A glutamate on a helix of bacterial ribonuclease 3 marks this binding site, taking hydrogen bonds from the CDR3 loop of a 115-residue nanobody. Nearby, CDR1 and CDR2 meet around a histidine on another target helix. All structures and outcomes described here are computed predictions, and none has been measured.

Target sequence: MGLDESEILLDQLLQEFGIKPLNIHIYRQAMTHSSFLNEQGLPSWEGNERLEFLGDAVIGLVVTEALYQHYPEKREGELSKIKSVLVSRATLAGCSREIGLSRPLKLGIGETKSGGKGRQSILAAIFESFVGALYLDLGFETARDYILRHLEPSMQRLGESDTAQDDKSRLQEMIQRRTGQIPRYRVIRSEGPDHEKWFEVEVSLRGVTLARGEGSSKKKRRTEFGPQCTSVPRPAG

Starting nanobody: QLQLVESGGGLVQAGGSMRLSCAASRNILFLTLGWHRQAPGKQRELVAKIFGQDIDYADSVKGRFTISRDNTKNTVYLQMNSLKVEDTAVYYCAAYSYSTRKPYWGQGTQVTVSS

Structure prediction before any mutation:
């Protein structure tokens, strides 16, 4: 019996991430969409939906704990807003896209023809189902490391945006409280290339300059990979 | 790319205290940070690590060393109390990024504990 192309691509993906499965079947299940099962006349429980359900909970736990640990001064409502972005379909689909997680995905012919391997809902679902498989096969610590590996850039980006928004919001609230007016923001100078543009912003009220500040809209630079020299153990859990 | 610069090392008498600092060149939020050390003729070993407020220490330093971080200053600290001669080593600041799977190391700072 020969190997399925999906199974070959899945084995390659697992090797790329240094994952040594104990039970390869659960990863094959994680990569089996309901549209494929429908076309094959197979039961729905052989697909990835239950693994997606489980993986969603594992991702939620890992992200919640990271936010709890790194933002000890934020209220629950603030943490919930950040979490909702980090675990959104858009964020998780982006992770799947960067990984190439759809390569081994089994889709029905109809779903494939409609562009299903690029669909946000499907891409988000397979990130979750793969996490579910990791959790069941290799345990929580492996799943947690995988989640953090792929969500860390998004977490850092939101941390940076949240700080910048807080500062602007605080200034606007102070001016509005003092004057009863909404301040005007305009760019008075901008310099540098499009990906690292520096600008100076003026805050004014009825044409009177109240303050000036500086900012940058540069894109986050890609971090170079260096030698793999890991000895940073997981925290005891 | 992330650069780490240690400071605060030097000579200290046994029983004394010393504080090491590590300044990062960029945002350290959500990174795992730590201190390692390498004594002459030995392998580099983990001393302490921190992820948020989740902290782990090597058994040999528990109760004597304290790791902390200040994310607003992009700085990690190691407070070393009740120093012993066997604590003599080059101490390295380390940061681990899950996304790049790349450990970043400082240059190291010498700590020498005299009897």
């Amino acid at each position: 019996m020969g190997l399925d192309e999906s199974e070959i691509l899945l084995d390659q993906l697992l090797q790329e991430f240094g994952i040594k499965p104990l039970n390869i079947h659960i990863y094959r299940q994680a990569m089996t969409h309901s549209s494929f099962l429908n076309e094959q006349g197979l039961p729905s429980w052989e697909g990835n939906e239950r693994l997606e359900f489980l993986g969603d909970a594992v991702i939620g736990l890992v992200v919640t704990e990271a936010l709890y640990q790194h933002y000890p001064e934020k209220r629950e409502g603030e943490l919930s807003k950040i979490k909702s972005v980090l675990v959104s379909r858009a964020t998780l689909a982006g992770c799947s896209r960067e990984i190439g997680l759809s390569r081994p995905l089994k889709l029905g012919i109809g779903e494939t023809k409609s562009g299903g391997k690029g669909r946000q809902s499907i891409l988000a679902a397979i990130f979750e189902s793969f996490v579910g498989a990791l959790y069941l096969d290799l345990g929580f610590e492996t799943a947690r490391d995988y989640i953090l590996r792929h969500l860390e850039p998004s977490m850092q980006r939101l941390g940076e945006s949240d700080t910048a928004q807080d500062d602007k919001s605080r200034l606007q609230e102070m001016i509005q409280r003092r004057t009863g007016q909404i301040p005007r923001y305009r760019v008075i100078r901008s310099e540098g290339p499009d990906h690292e543009k520096w600008f100076e912003v003026e805050v004014s009220l009825r044409g009177v300059t109240l303050a000036r500040g500086e900012g940058s809209s540069k894109k986050k630079r890609r971090t170079e990979f260096g030698p793999q020299c890991t000895s940073v153990p997981r925290p005891a859990g | 790319q992330l650069q780490l610069v240690e400071s605060g090392g030097g000579l200290v008498q046994a029983g004394g205290s010393m504080r090491l600092s590590c300044a990062a060149s960029r945002n350290i939020l959500f990174l795992t940070l730590g201190w390692h050390r390498q004594a002459p003729g030995k392998q580099r070993e983990l001393v302490a690590k921190i992820f948020g407020q989740d902290i782990d220490y090597a058994d040999s330093v528990k109760g004597r060393f304290t790791i902390s971080r200040d994310n607003t200053k992009n700085t990690v600290y190691l407070q070393m109390n009740s120093l012993k001669v066997e604590d003599t080593a080059v101490y390295y600041c380390a940061a681990y990024s899950y996304s790049t799977r790349k450990p970043y190391w400082g240059q190291g700072t010498q700590v020498t504990v005299s009897s």

Residues are numbered sequentially along each chain, not by an antibody scheme, so these two target landmarks are Glu152 and His70. Each mutant is made from and compared with the incumbent, the best design so far, which at first is the starting nanobody.

## Arg101→Pro

In CDR3, Arg101 rests against the target's Arg149, bringing like charges together. Replacing it with proline is expected to hurt, and the incumbent stays. The mutant has no reliable pose to inspect. One possibility is that lost packing or proline's constraint on the backbone outweighs any relief from repulsion.

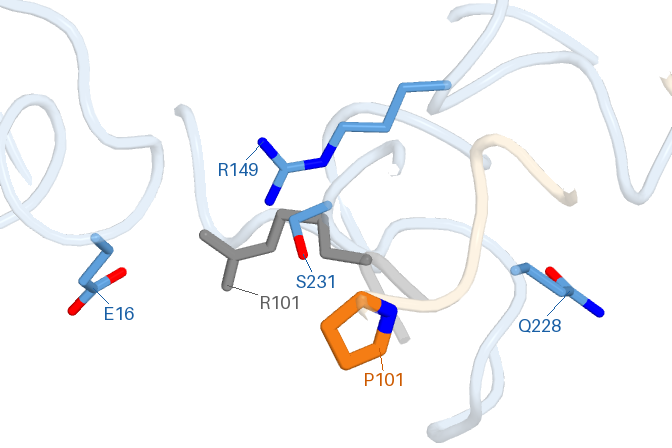
Arg101→Pro near target Glu16, Arg149, Gln228 and Ser231, with the old side chain gray, the new one orange and target residues blue. Dashes in these pictures mark polar contacts in a single prediction; some don't hold up in repeat predictions, and the text doesn't count them.

## Ser97→Asn

Ser97, also in CDR3, hydrogen-bonds to the target's Glu152. The change to asparagine is expected to hurt, so serine remains. The model cannot place this mutant with confidence. Asparagine can donate a hydrogen bond too, but its larger amide may not fit where the hydroxyl does.

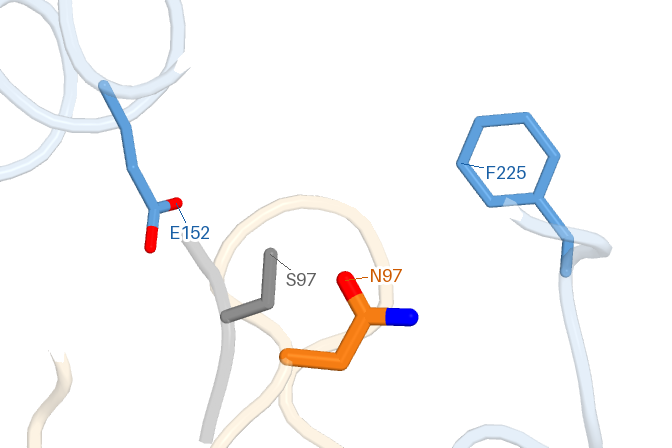
Ser97→Asn laid onto the incumbent's pose, with target Glu152 and Phe225.

## Ser97→Asp

Here aspartate replaces the same serine and the hydroxyl it offers to target Glu152. The prediction is that this hurts badly, and the change is dropped. No dependable pose emerges, but a likely cause is that a hydrogen-bond donor has become a negative charge facing another carboxylate.

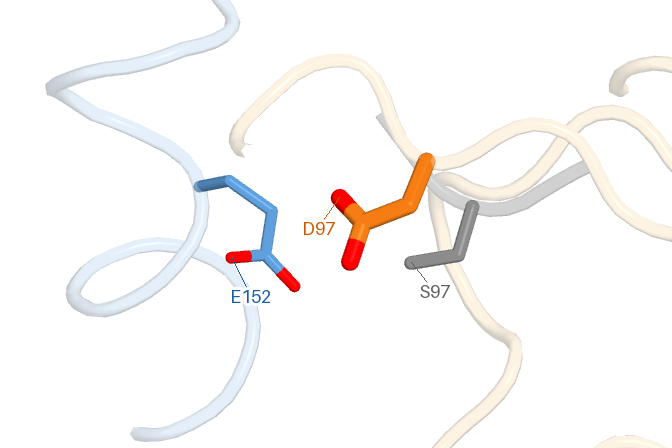
Ser97→Asp beside target Glu152.

## Arg26→Gln

Arg26 in CDR1 only grazes the target's Gln156. Glutamine in its place is expected to make little difference, and the incumbent keeps arginine.

The new side chain has no lasting contact with the target. The pose shifts, adding hydrogen bonds from binder Asn27 to the backbone of target Gln156, between the backbones of binder Gln53 and target Gln69, and from binder Tyr98 to target Arg144. Extra hydrogen bonds in a model evidently need not mean a better design.

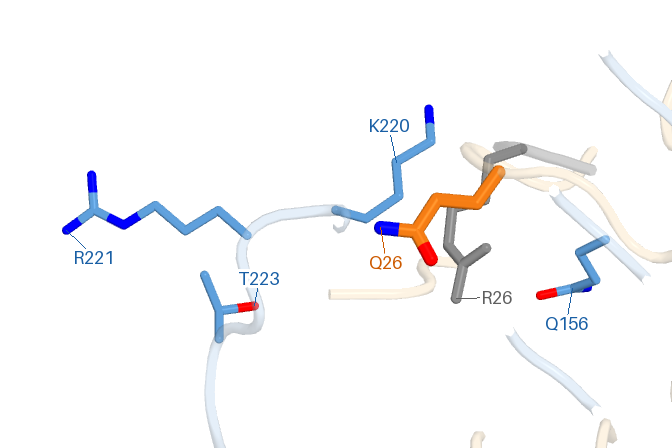
Arg26→Gln with target Gln156, Lys220, Arg221 and Thr223.

## Phe30→Tyr

Phe30 in CDR1 nestles among the target's Leu67, His70, Tyr71 and Met155, while its backbone hydrogen-bonds to His70. Tyrosine adds a hydroxyl to the ring. This is expected to hurt severely, so phenylalanine stays. The mutant's contacts are uncertain, but the largely hydrophobic pocket may offer neither room nor a partner for that hydroxyl.

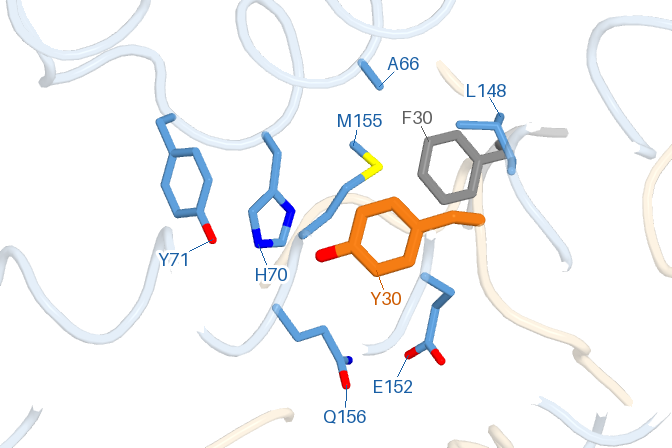
Phe30→Tyr among target residues including His70, Tyr71, Glu152 and Met155.

## Phe30→Gln

Glutamine puts a flexible, polar chain in place of the ring that lies against target Leu67, His70, Tyr71 and Met155. The change is expected to hurt and is not kept. Without a trustworthy pose, the reason can only be inferred: an amide gives up aromatic packing and is costly to take out of water.

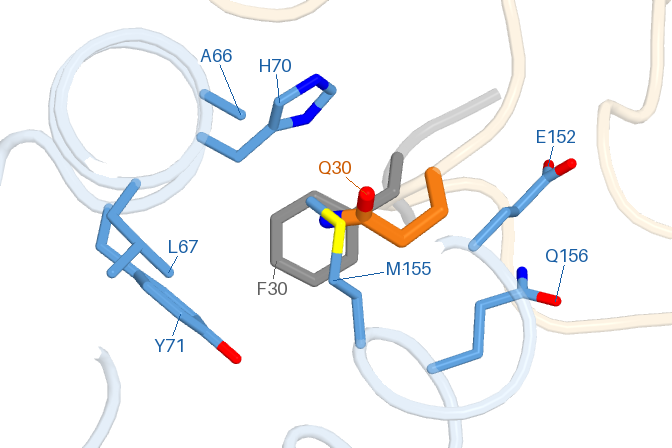
Phe30→Gln laid onto the incumbent's pose, with target residues including Leu67, His70, Tyr71 and Met155.

## Lys49→Arg

Lys49 in CDR2 has no consistent partner on the target, and arginine preserves its charge. The swap is expected neither to help nor to hurt, leaving the incumbent in place. Arginine likewise finds no stable contact, which probably explains the neutral result. The pose does move, and binder Tyr98 loses its packing against target Arg149.

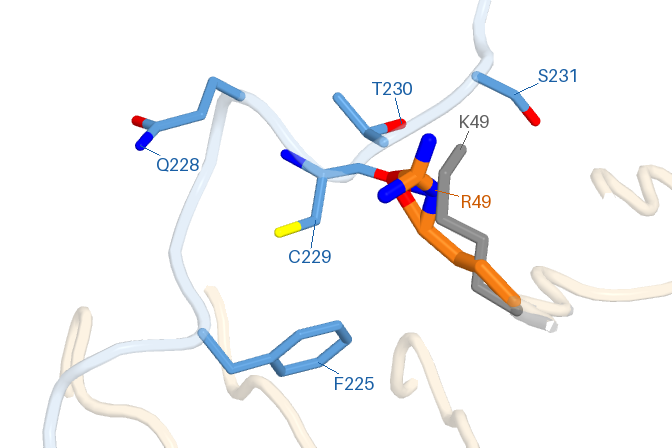
Lys49→Arg with the old binder laid onto the new pose, near target Phe225 and Gln228 through Ser231.

## Phe30→Leu

This mutant offers an aliphatic side chain to the target pocket of Leu67, His70, Tyr71 and Met155, where the binder's Phe30 sits. Leucine is expected to hurt, and the ring is retained. The pose is too uncertain to read. Hydrophobicity alone seems insufficient, and together with tyrosine and glutamine, this suggests that the pocket prefers a flat, nonpolar ring.

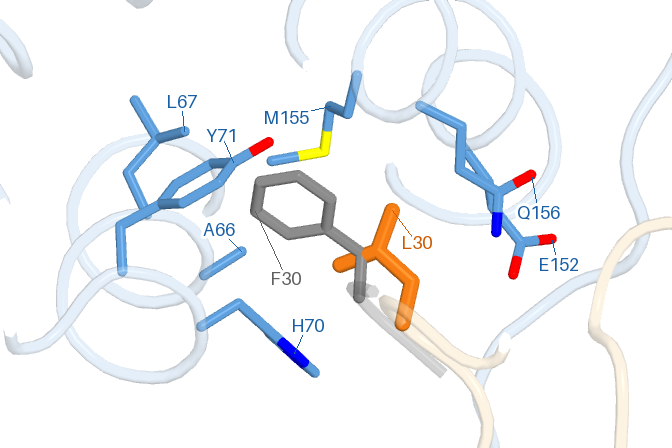
Phe30→Leu with target residues including Ala66, Leu67, His70, Tyr71 and Met155.

## Ser99→Asn

Ser99 in CDR3 hydrogen-bonds to target Glu152 and lies against both that residue and Pro153. Asparagine here is expected to help, and this mutant becomes the incumbent.

In a shifted pose, Asn99 keeps the packing but hydrogen-bonds to the backbone of target Arg149 instead of to Glu152. Its longer reach plausibly lets it engage the helix backbone while still covering the same surface.

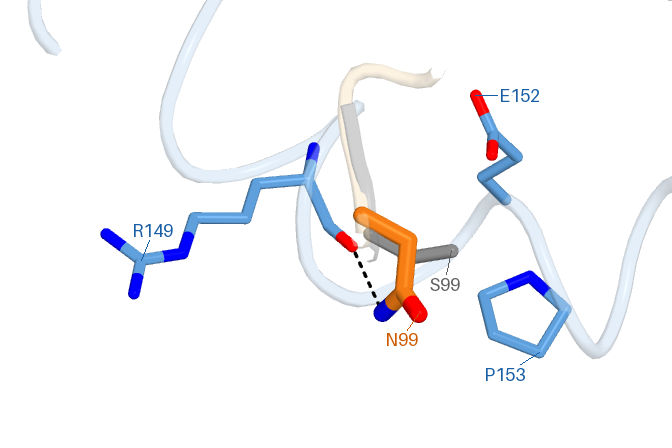
Ser99→Asn with the old binder laid onto the new pose, beside target Arg149, Glu152 and Pro153.

## Ser97→Phe

With Asn99 in place, the binder's Ser97 trades its hydrogen bond to target Glu152 for a phenyl ring. The change is expected to hurt a great deal and is set aside. No reliable arrangement is found for the complex. Phenylalanine has no donor for the carboxylate, and its bulk probably crowds the loop.

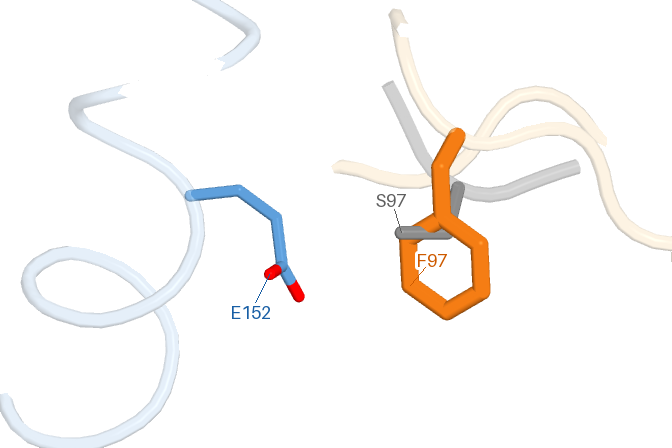
Ser97→Phe next to target Glu152.

## Ile28→Val

Ile28 in CDR1 makes only glancing contact with target Gln156, and valine shortens it by one carbon. This is expected to help, so Val28 joins Asn99 in the incumbent. The pose shifts, but valine brushes Gln156 just as lightly, and the contacts do not explain the gain.

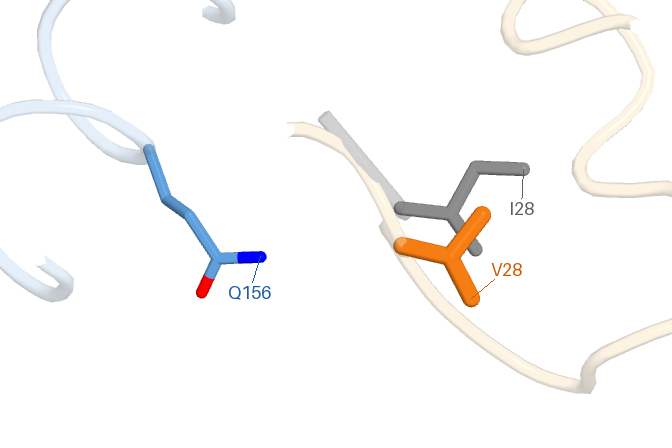
Ile28→Val near target Gln156.

## Phe51→Trp

Phe51 in CDR2 leans on the target's Ala66 and His70. Enlarging it to tryptophan is expected to help greatly, and the incumbent now carries Trp51 as well.

The indole keeps those partners and also reaches target Gln69 and Leu148. As the pose adjusts, the backbone hydrogen bond from binder Phe30 to target His70 is lost. The broader ring spans both helices, and that added packing probably more than repays the loss.

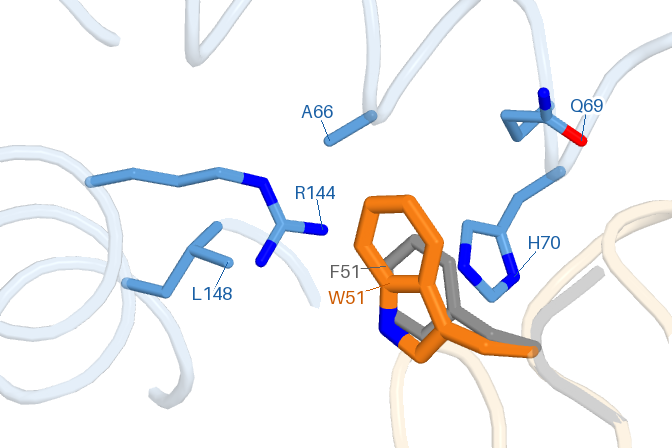
Phe51→Trp with the old binder laid onto the new pose, among target Ala66, Gln69, His70, Arg144 and Leu148.

## Tyr98→Val

In the incumbent, Tyr98 of CDR3 sits against target Leu148, and its backbone hydrogen-bonds to target Glu152. Valine is expected to hurt sharply, so tyrosine stays.

In the shifted pose, valine preserves both interactions and even touches target Arg149, so the contacts alone do not account for the drop. A small, beta-branched residue may cover less of the helix or alter the loop's shape.

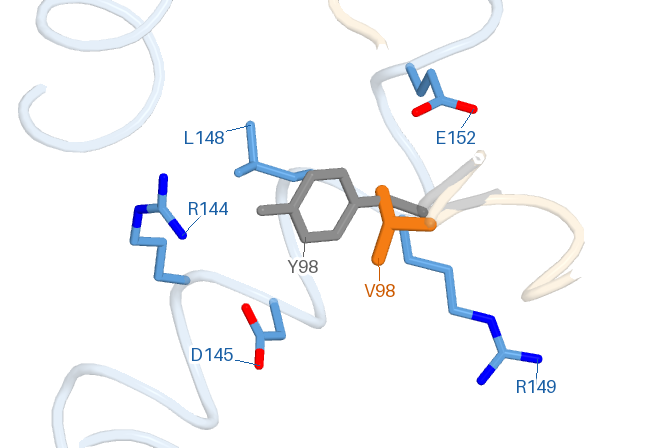
Tyr98→Val with target Arg144, Asp145, Leu148, Arg149 and Glu152.

## Ser97→Leu

Leucine replaces the binder's Ser97, the hydrogen-bond partner of target Glu152. The expectation is that it hurts heavily, and the incumbent is unchanged. This mutant cannot be placed reliably. Like asparagine, aspartate and phenylalanine, leucine is larger than serine and lacks its hydroxyl, which points to a tight spot suited to a small donor.

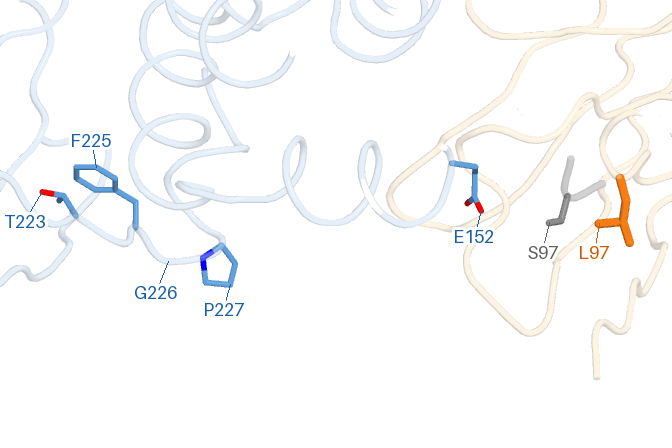
Ser97→Leu with target Glu152, Thr223, Phe225, Gly226 and Pro227.

## The resulting design

The best design in the series is Ile28→Val + Phe51→Trp + Ser99→Asn, a combination expected to help greatly relative to the starting nanobody.

Its sequence: QLQLVESGGGLVQAGGSMRLSCAASRNVLFLTLGWHRQAPGKQRELVAKIWGQDIDYADSVKGRFTISRDNTKNTVYLQMNSLKVEDTAVYYCAAYSYNTRKPYWGQGTQVTVSS

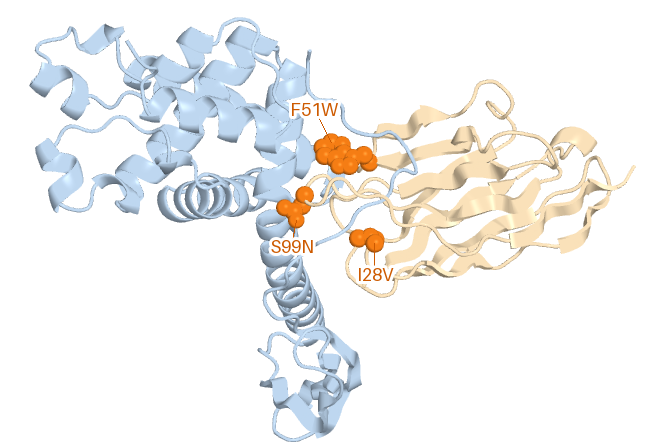
The whole final complex, with the target pale blue, the binder pale orange and the side chains that differ from the start as orange spheres.

## What this target wants

Around the target's His70, the predictions favor aromatic side chains matched to each position. Binder position 30 does best as phenylalanine, fitted among target Ala66, Leu67, His70, Tyr71 and Met155, while position 51 prefers tryptophan, which reaches across to target Leu148. Modelled hydrogen bonds from the binder's backbone frame this patch: Asn27 and Leu29 to target Gln156, Gly52 to target His70, and Gln53 and Asp54 to target Gln69. Changes at those framing positions remain untested.

Around the target's Glu152, the predictions favor a small hydroxyl at binder position 97, tyrosine over valine at 98, and an asparagine at 99 that reaches the backbone of target Arg149. At the margins, valine is preferred at 28 for unclear reasons, while glutamine at 26 and arginine at 49 are tolerated without gain.

The changes to avoid, by these predictions, are larger or acidic side chains at 97, a hydroxylated ring or a nonaromatic residue at 30, valine at 98 and proline at 101.